# A nanobody against a Sel1 repeat protein

The target was a Sel1 repeat family protein from Prevotellaceae, or possibly one domain of it: MKNLWRTFFGFSDNGADETFAQALERAKHLLEINNYEDACRVLKYAEKYGNAEGMYQYGWCCWRGTGVVEDAVKAVRLWQKAASMGYQPAIRRCESIKDFIASIQ

The starting binder was a nanobody of 118 residues: EVQLVESGGGLVQPGGSLRLSCAASDYTSGIVFTGWYRQAPGKGREFVAAILSSGSTYYADSVKGRFTISRDNSKNTVYLQMNSLRAEDTAVYYCAALLRDDPDSMYWGQGTQVTVSS

Structure prediction before any mutation:
Amino acid sequence: MKNLWRTFFGFSDNGADETFAQALERAKHLLEINNYEDACRVLKYAEKYGNAEGMYQYGWCCWRGTGVVEDAVKAVRLWQKAASMGYQPAIRRCESIKDFIASIQ
Amino acid sequence: EVQLVESGGGLVQPGGSLRLSCAASDYTSGIVFTGWYRQAPGKGREFVAAILSSGSTYYADSVKGRFTISRDNSKNTVYLQMNSLRAEDTAVYYCAALLRDDPDSMYWGQGTQVTVSS
Repeated sequence: MKNLWRTFFGFSDNGADETFAQALERAKHLLEINNYEDACRVLKYAEKYGNAEGMYQYGWCCWRGTGVVEDAVKAVRLWQKAASMGYQPAIRRCESIKDFIASIQ
Repeated sequence: EVQLVESGGGLVQPGGSLRLSCAASDYTSGIVFTGWYRQAPGKGREFVAAILSSGSTYYADSVKGRFTISRDNSKNTVYLQMNSLRAEDTAVYYCAALLRDDPDSMYWGQGTQVTVSS
């Protein structure tokens, strides 16, 4: 099966396939420099690869509309899934907005 | 920091109408969600209606068909039109908002009393 990261992000310096964890670190740097479009090209696959931190970060992109069209409902879905996997920042975020979450379910 | 000011509460007879307003100091580019919640004496806080920046609206089943939420973007104000009011609608009504860039919490207004009594 082809590694989709080769299509979007290329190879590591030595030509080996890049893992999602490695791509995520690049995406986080891209977020820091406001390159939301390139960051979201990685982050949109976080759920496919079961990466809770990536889902959390992509949730923020959906919430803010940075690199993707704003979608608060999708942001909540991503945060809830990351929280179900034990990711503490997502657990805290979901608790802090629990009344909002209840209103859209 | 955002501030929410509710107005429009009061005393009304059953079957009557009121319109609540929620004016926000933080302008439209910063608010993702505005919602109305209510709390009757001796009960927990209950969701009433909400509007998202996308324009999507949500209603509690108990108010669907009687209440309408709307937004005037030019005034950064959200309205709750309450028709066919019933005694069980008596509560303090709170406006709440979530911001695009604020990392933490819902912001709440101070509340406005709605009393439905014959």

The site was mostly helical. It included the target's Trp60, Trp63 and Arg64, the loop residues Thr66 and Glu70, and a helical stretch from Arg93 to Ile104. The nanobody met it with all of its complementarity-determining regions (CDRs) and part of its framework, where Tyr37, Arg45 and Trp108 gathered around target Asp99. Nanobody residues are numbered sequentially, not by an antibody convention.

All structures here came from modelling, and the effects on binding were computed from them rather than measured. Each round mutated the running best and was compared with it.

Round 1. Leu98 in the binder's CDR3, which lay against the target's Trp63, Ile97 and Phe100, was changed to Asp. The mutation was predicted to impair binding severely. The model could not place the variant reliably, probably because a carboxylate pays heavily for leaving water and finds little compensation among nonpolar side chains.

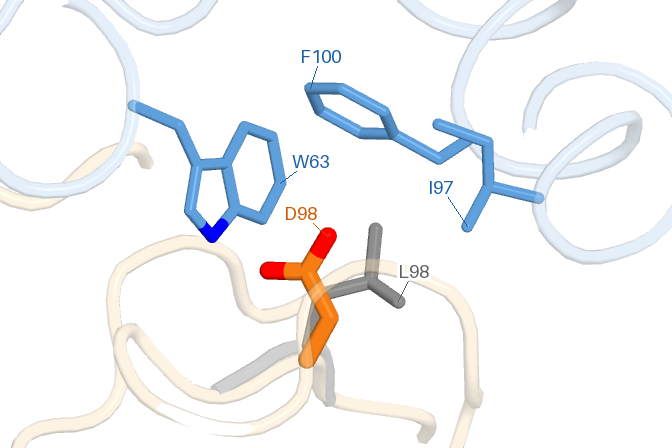
Binder Leu98 to Asp, overlaid on the earlier pose, with the old side chain gray, the new one orange, and target Trp63, Ile97 and Phe100 blue. Throughout, dashed lines are the polar contacts of just the one model drawn; only those that persist from model to model count as bonds in the text.

Round 2. Ser53 in CDR2, hydrogen-bonded to target Glu70, became Ala. This variant was less likely to bind, by the model. Ala53 kept no consistent contact, and binder Tyr58 lost touch with target Ile104. The serine hydroxyl may have helped hold CDR2 in place, which a methyl group could not do.

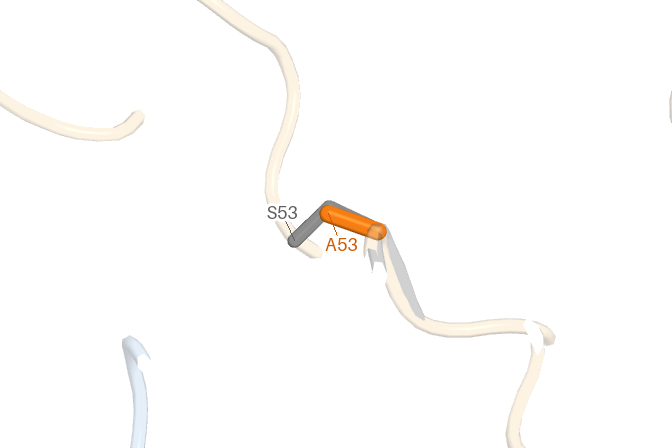
Binder Ser53 to Ala, with the old binder overlaid on the new pose and no target residue near enough to draw.

Round 3. Binder Leu98, in its nonpolar niche of target Trp63, Ile97 and Phe100, was replaced by Phe. The calculation strongly disfavored the change and yielded no dependable binding mode. Hydrophobicity alone seemed insufficient, and the large, flat ring may not have fitted the space.

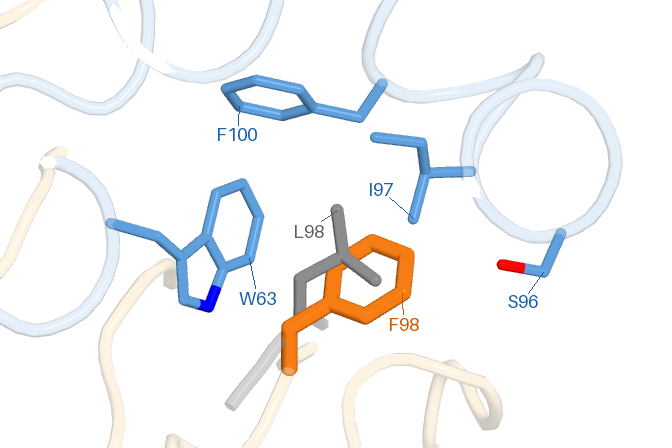
Binder Leu98 to Phe, with target Trp63, Ser96, Ile97 and Phe100.

Round 4. Arg100 in CDR3 was mutated to Pro. The arginine had formed a salt bridge with target Glu70, rested against target Arg64 and hydrogen-bonded through its backbone to target Trp63. The mutation was predicted to be deleterious, and the pose became uncertain. Proline has neither a positive charge nor a backbone NH, and either absence could have mattered.

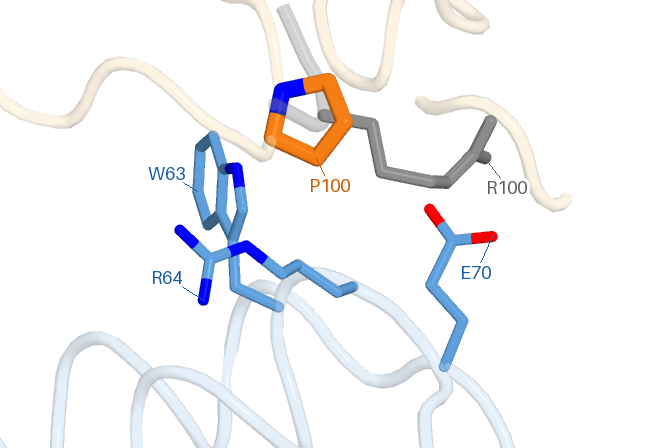
Binder Arg100 to Pro, overlaid on the earlier pose, with target Trp63, Arg64 and Glu70.

Round 5. The same binder arginine, with its links to target Trp63, Arg64 and Glu70, became Tyr. The variant was predicted to bind more weakly, and it too lacked a reliable pose. Tyrosine retains the backbone NH, which pointed to the lost side chain and its charge as a shared cause.

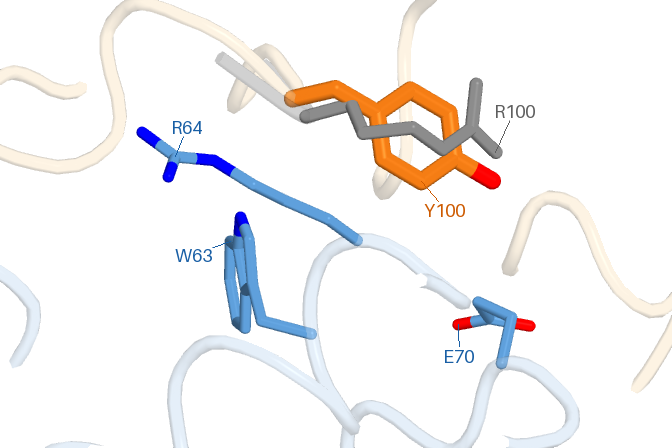
Binder Arg100 to Tyr, with target Trp63, Arg64 and Glu70.

Round 6. Asp101 in CDR3, which formed a salt bridge with target Arg64, was changed to Trp. The mutation was predicted to improve binding greatly, and the variant became the running best. Trp101 lay against the target's Arg64 and Thr66. An indole can cover much of an arginine side chain, and this broad contact probably outweighed an ion pair that had to compete with water.

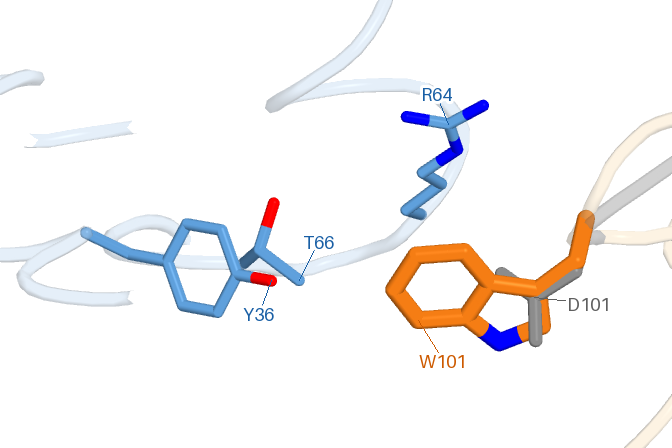
Binder Asp101 to Trp, with target Tyr36, Arg64 and Thr66.

Round 7. Pro103 in CDR3 became Asn. Its backbone had bonded to target Arg93 in the starting design, but it had no persistent contact in the running best. The calculation favored the mutation, which was carried forward. Asn103 reached target Trp60, and binder Trp108 regained contact with target Asp99. Removing the proline ring may have let the loop settle closer to the target.

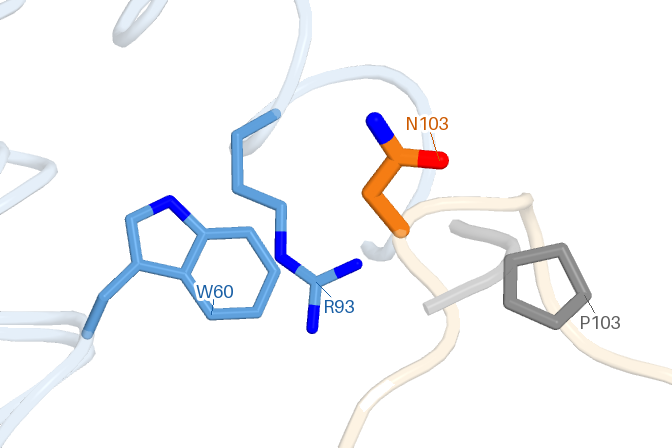
Binder Pro103 to Asn, with target Trp60 and Arg93.

Round 8. Binder Leu98, still against target Trp63, Ile97 and Phe100, was changed to Met. By the model, the variant was far less likely to bind. Met98 kept the same partners, while binder Phe33 gained contact with target Ser103 and binder Trp108 left target Asp99. These shifts hardly explained so large an effect. Taken with Asp and Phe, the result suggested a need for leucine's compact, branched shape.

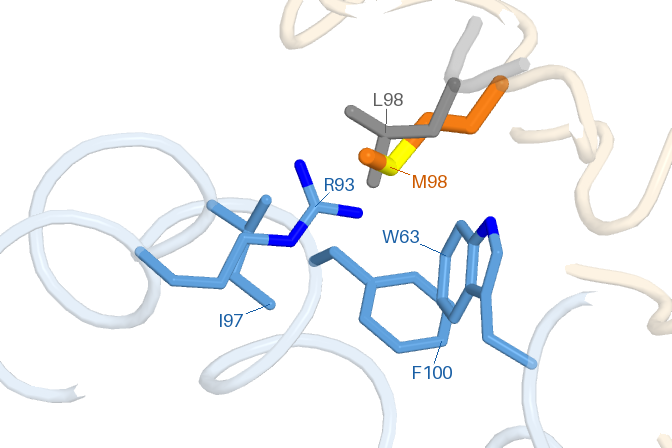
Binder Leu98 to Met, with target Trp63, Arg93, Ile97 and Phe100.

Round 9. Binder Trp101, which covered target Arg64 and Thr66, was returned to Asp. The reversal was predicted to impair binding. Asp101 found no lasting partner, and binder Arg100 lost a backbone hydrogen bond to target Arg64. The indole thus appeared to steady the neighboring backbone as well as supply surface.

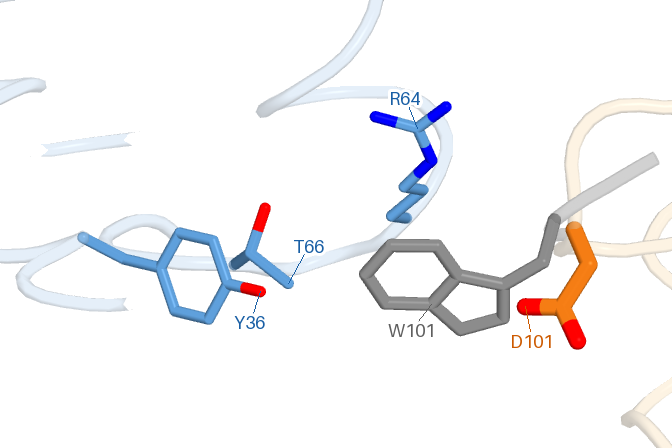
Binder Trp101 to Asp, with target Tyr36, Arg64 and Thr66.

Round 10. Tyr58 in CDR2, resting on target Ile104, became Val. Weaker binding was predicted. Val58 only grazed target Ser103 and was probably too short to reach the isoleucine.

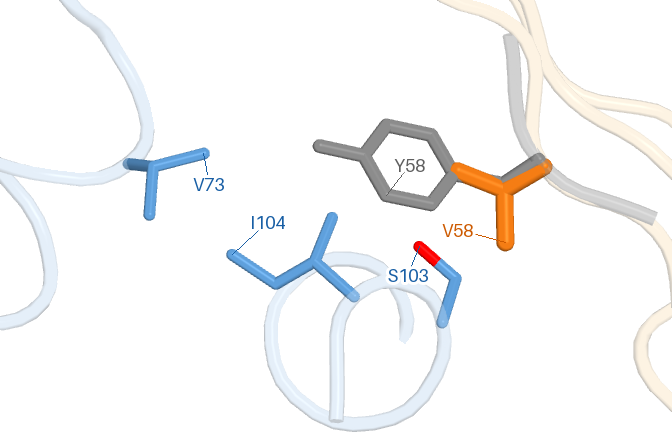
Binder Tyr58 to Val, with target Val73, Ser103 and Ile104.

Round 11. The binder's Phe33 to Tyr, in CDR1, was combined with Asn103 to Glu. Phe33 had touched target Phe100, and Asn103 target Trp60. The pair was predicted to be beneficial and gave the new running best. Tyr33 kept the aromatic contact and added a hydrogen bond to target Ser103, while Glu103 stayed against Trp60 and formed a salt bridge with target Arg64. Binder Trp101 gained a backbone bond to Arg64, though binder Trp108 left target Asp99. Each mutation plausibly added a polar interaction while preserving packing, but their contributions could not be separated.

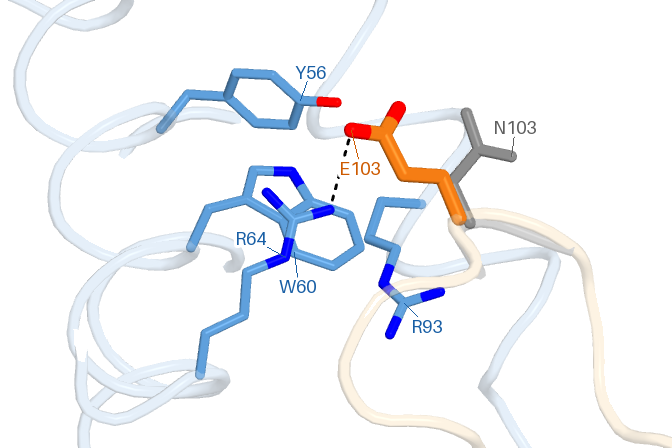
Binder Asn103 to Glu, with target Tyr56, Trp60, Arg64 and Arg93.

Round 12. The binder's Trp101 to Asp was paired with Glu103 to Ile. Both old residues had engaged target Arg64, with Trp101 also touching Thr66 and Glu103 touching Trp60. The variant was predicted to bind much more weakly. Asp101 took over the salt bridge to Arg64, and Ile103 touched Trp60 and bonded through its backbone to target Arg93. Binder Arg100 and Asp104 lost their backbone bonds to Arg64 and Arg93, respectively. Given round 9, removing the indole probably explained part of the loss, but the share of Ile103 was unknown.

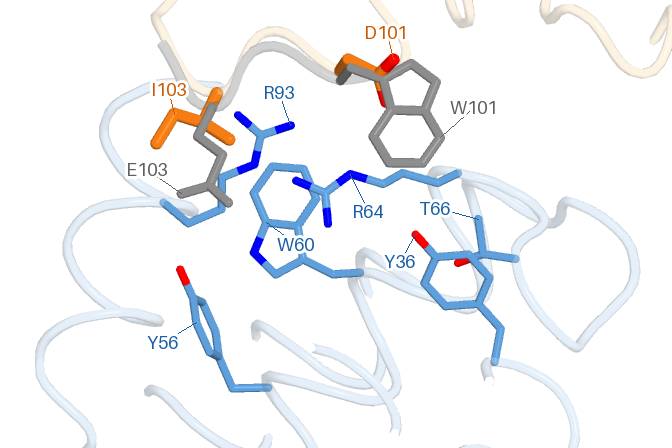
Binder Trp101 to Asp and Glu103 to Ile, with target Tyr36, Tyr56, Trp60, Arg64, Thr66 and Arg93.

Round 13. Binder Ser53, hydrogen-bonded to target Glu70, became Pro, and Ser105 in CDR3, which touched target Ser96, became Val. The calculation heavily disfavored the combination. Pro53 touched Glu70 without bonding to it, Val105 had no regular partner, and binder Trp101 and Asp104 lost their backbone bonds to the target. The missing hydroxyl at position 53 echoed round 2, although either mutation could have been responsible.

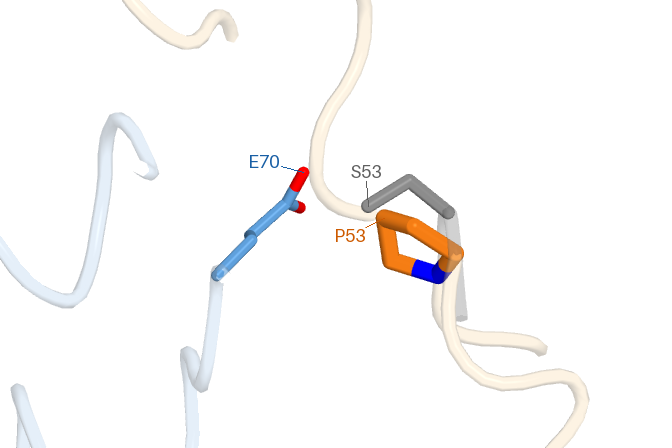
Binder Ser53 to Pro, with target Glu70.

Round 14. Binder Arg100 was mutated to Phe. By this stage it paired with target Glu70, lay along target Arg64, and hydrogen-bonded to Arg64 through both backbone and side chain. The mutation was predicted to be highly deleterious. The new ring kept only the packing against Arg64. Binder Trp101 and Asp104 lost their backbone bonds, and binder Tyr37 its bond to the backbone of target Asp99, suggesting that the arginine helped position much of the interface.

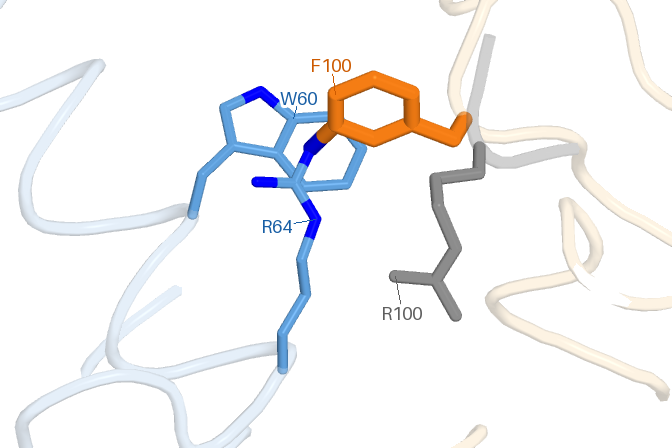
Binder Arg100 to Phe, with the old binder overlaid on the new pose beside target Trp60 and Arg64.

Round 15. His was tried in place of binder Arg100, the partner of target Arg64 and Glu70. The model rated this variant much less likely to bind. His100 merely brushed target Trp60, and binder Trp101, Asp104 and Ser105 all lost contacts. Histidine is shorter and mostly uncharged at neutral pH, so it probably could not stand in at Glu70.

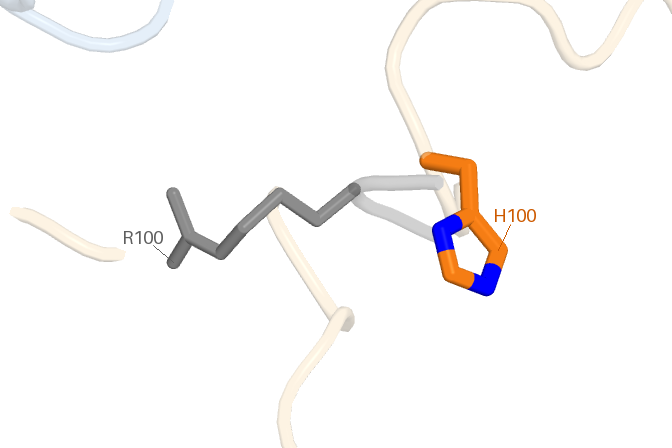
Binder Arg100 to His, with the old binder overlaid on the new pose and no target residue within drawing range.

Round 16. Binder Arg100, spanning target Arg64 and Glu70, was changed to Ile. A large impairment of binding was predicted. Ile100 touched Arg64 and made backbone bonds to target Trp63 and Arg64, but the salt bridge was gone, as were the backbone bonds of binder Trp101 and Asp104. Local packing and backbone bonding apparently could not replace a long, cationic side chain.

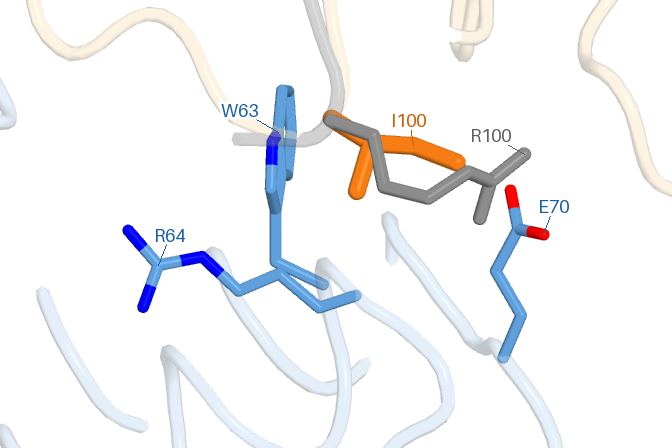
Binder Arg100 to Ile, with target Trp63, Arg64 and Glu70.

Round 17. The binder's Tyr33 to Asn was made together with Tyr58 to Trp. Tyr33 had engaged target Phe100 and Ser103, and Tyr58 target Ile104. The pair was strongly disfavored by the calculation, which found no trustworthy pose. Asn may have left Phe100 uncovered, or Trp may have crowded its surroundings, but neither was tested alone.

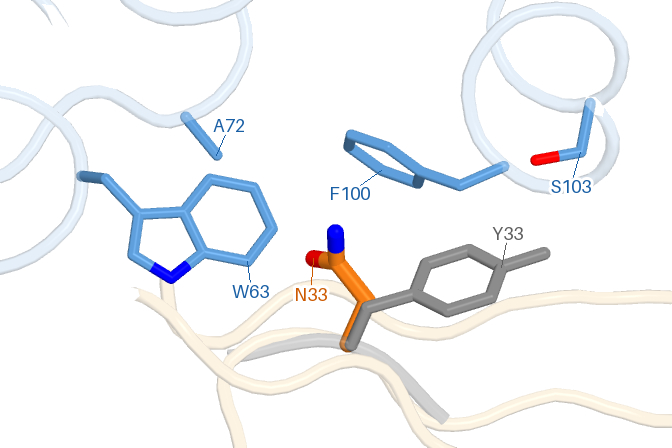
Binder Tyr33 to Asn, overlaid on the earlier pose, with target Trp63, Ala72, Phe100 and Ser103.

Round 18. Leu52 in CDR2, which touched target Phe100, became Phe, and binder Glu103, which engaged target Trp60 and Arg64, became Asp. Binding was predicted to be far weaker. Phe52 added contacts with target Ala72 and Ile104. Asp103 kept Trp60 and made a backbone bond to target Arg93, but formed no salt bridge. Binder Trp101 lost its backbone bond and Ser105 its contact, while Trp108 returned to target Asp99. The shorter acid may have fallen short of Arg64, or the larger ring may have shifted the binder.

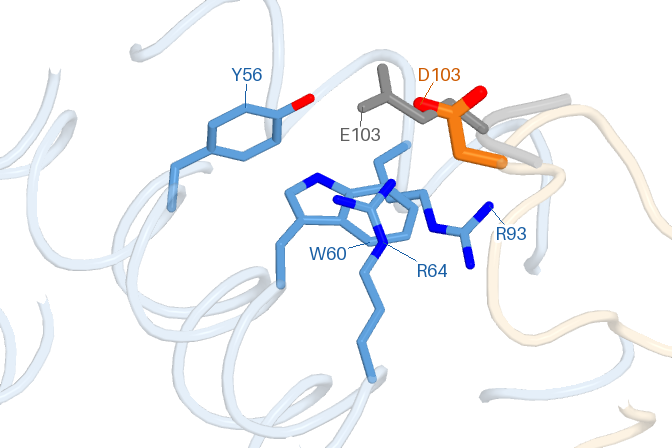
Binder Glu103 to Asp, with target Tyr56, Trp60, Arg64 and Arg93.

The best design overall was that of round 11, carrying Phe33 to Tyr, Asp101 to Trp and Pro103 to Glu. It had a confidently modelled interface and was predicted to bind much more tightly than the starting nanobody.

Its sequence was: EVQLVESGGGLVQPGGSLRLSCAASDYTSGIVYTGWYRQAPGKGREFVAAILSSGSTYYADSVKGRFTISRDNSKNTVYLQMNSLRAEDTAVYYCAALLRWDEDSMYWGQGTQVTVSS

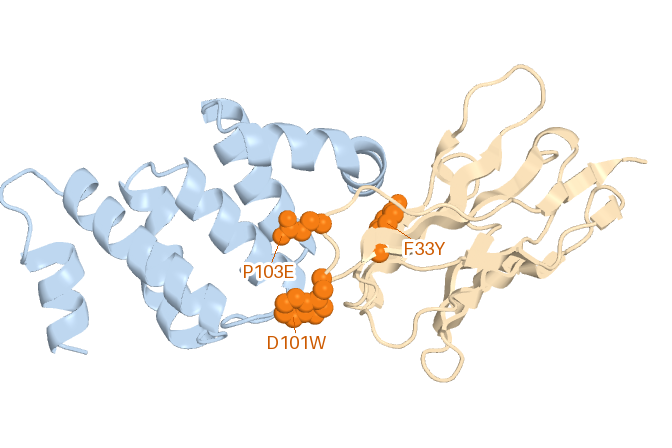
The final complex, with the target pale blue, the binder pale orange and the side chains that differ from the start as orange spheres.

The predictions favored a binder that fitted the target's nonpolar patch closely and surrounded its Arg64. Against target Trp63, Ile97 and Phe100, they favored Leu at binder position 98 over charged, aromatic or more flexible replacements. Position 100 called for Arg, which reached target Glu70, and position 101 for Trp, which covered target Arg64 and Thr66. CDR2 did best with a hydroxyl at position 53 for Glu70 and a tyrosine ring at 58 for target Ile104. Tyr33, serving target Phe100 and Ser103, and Glu103, serving target Trp60 and Arg64, were supported only as a pair. The framework contacts of Tyr37 and Arg45 with target Asp99 remained in the final design but were never tested by mutation.

The calculations argued against replacing the binder's Leu98 or Arg100, removing the Ser53 hydroxyl, shrinking Tyr58, or trading Trp101 for an acid. They also warned against judging by contacts alone, since variants that kept or added partners could still be predicted to bind far more weakly.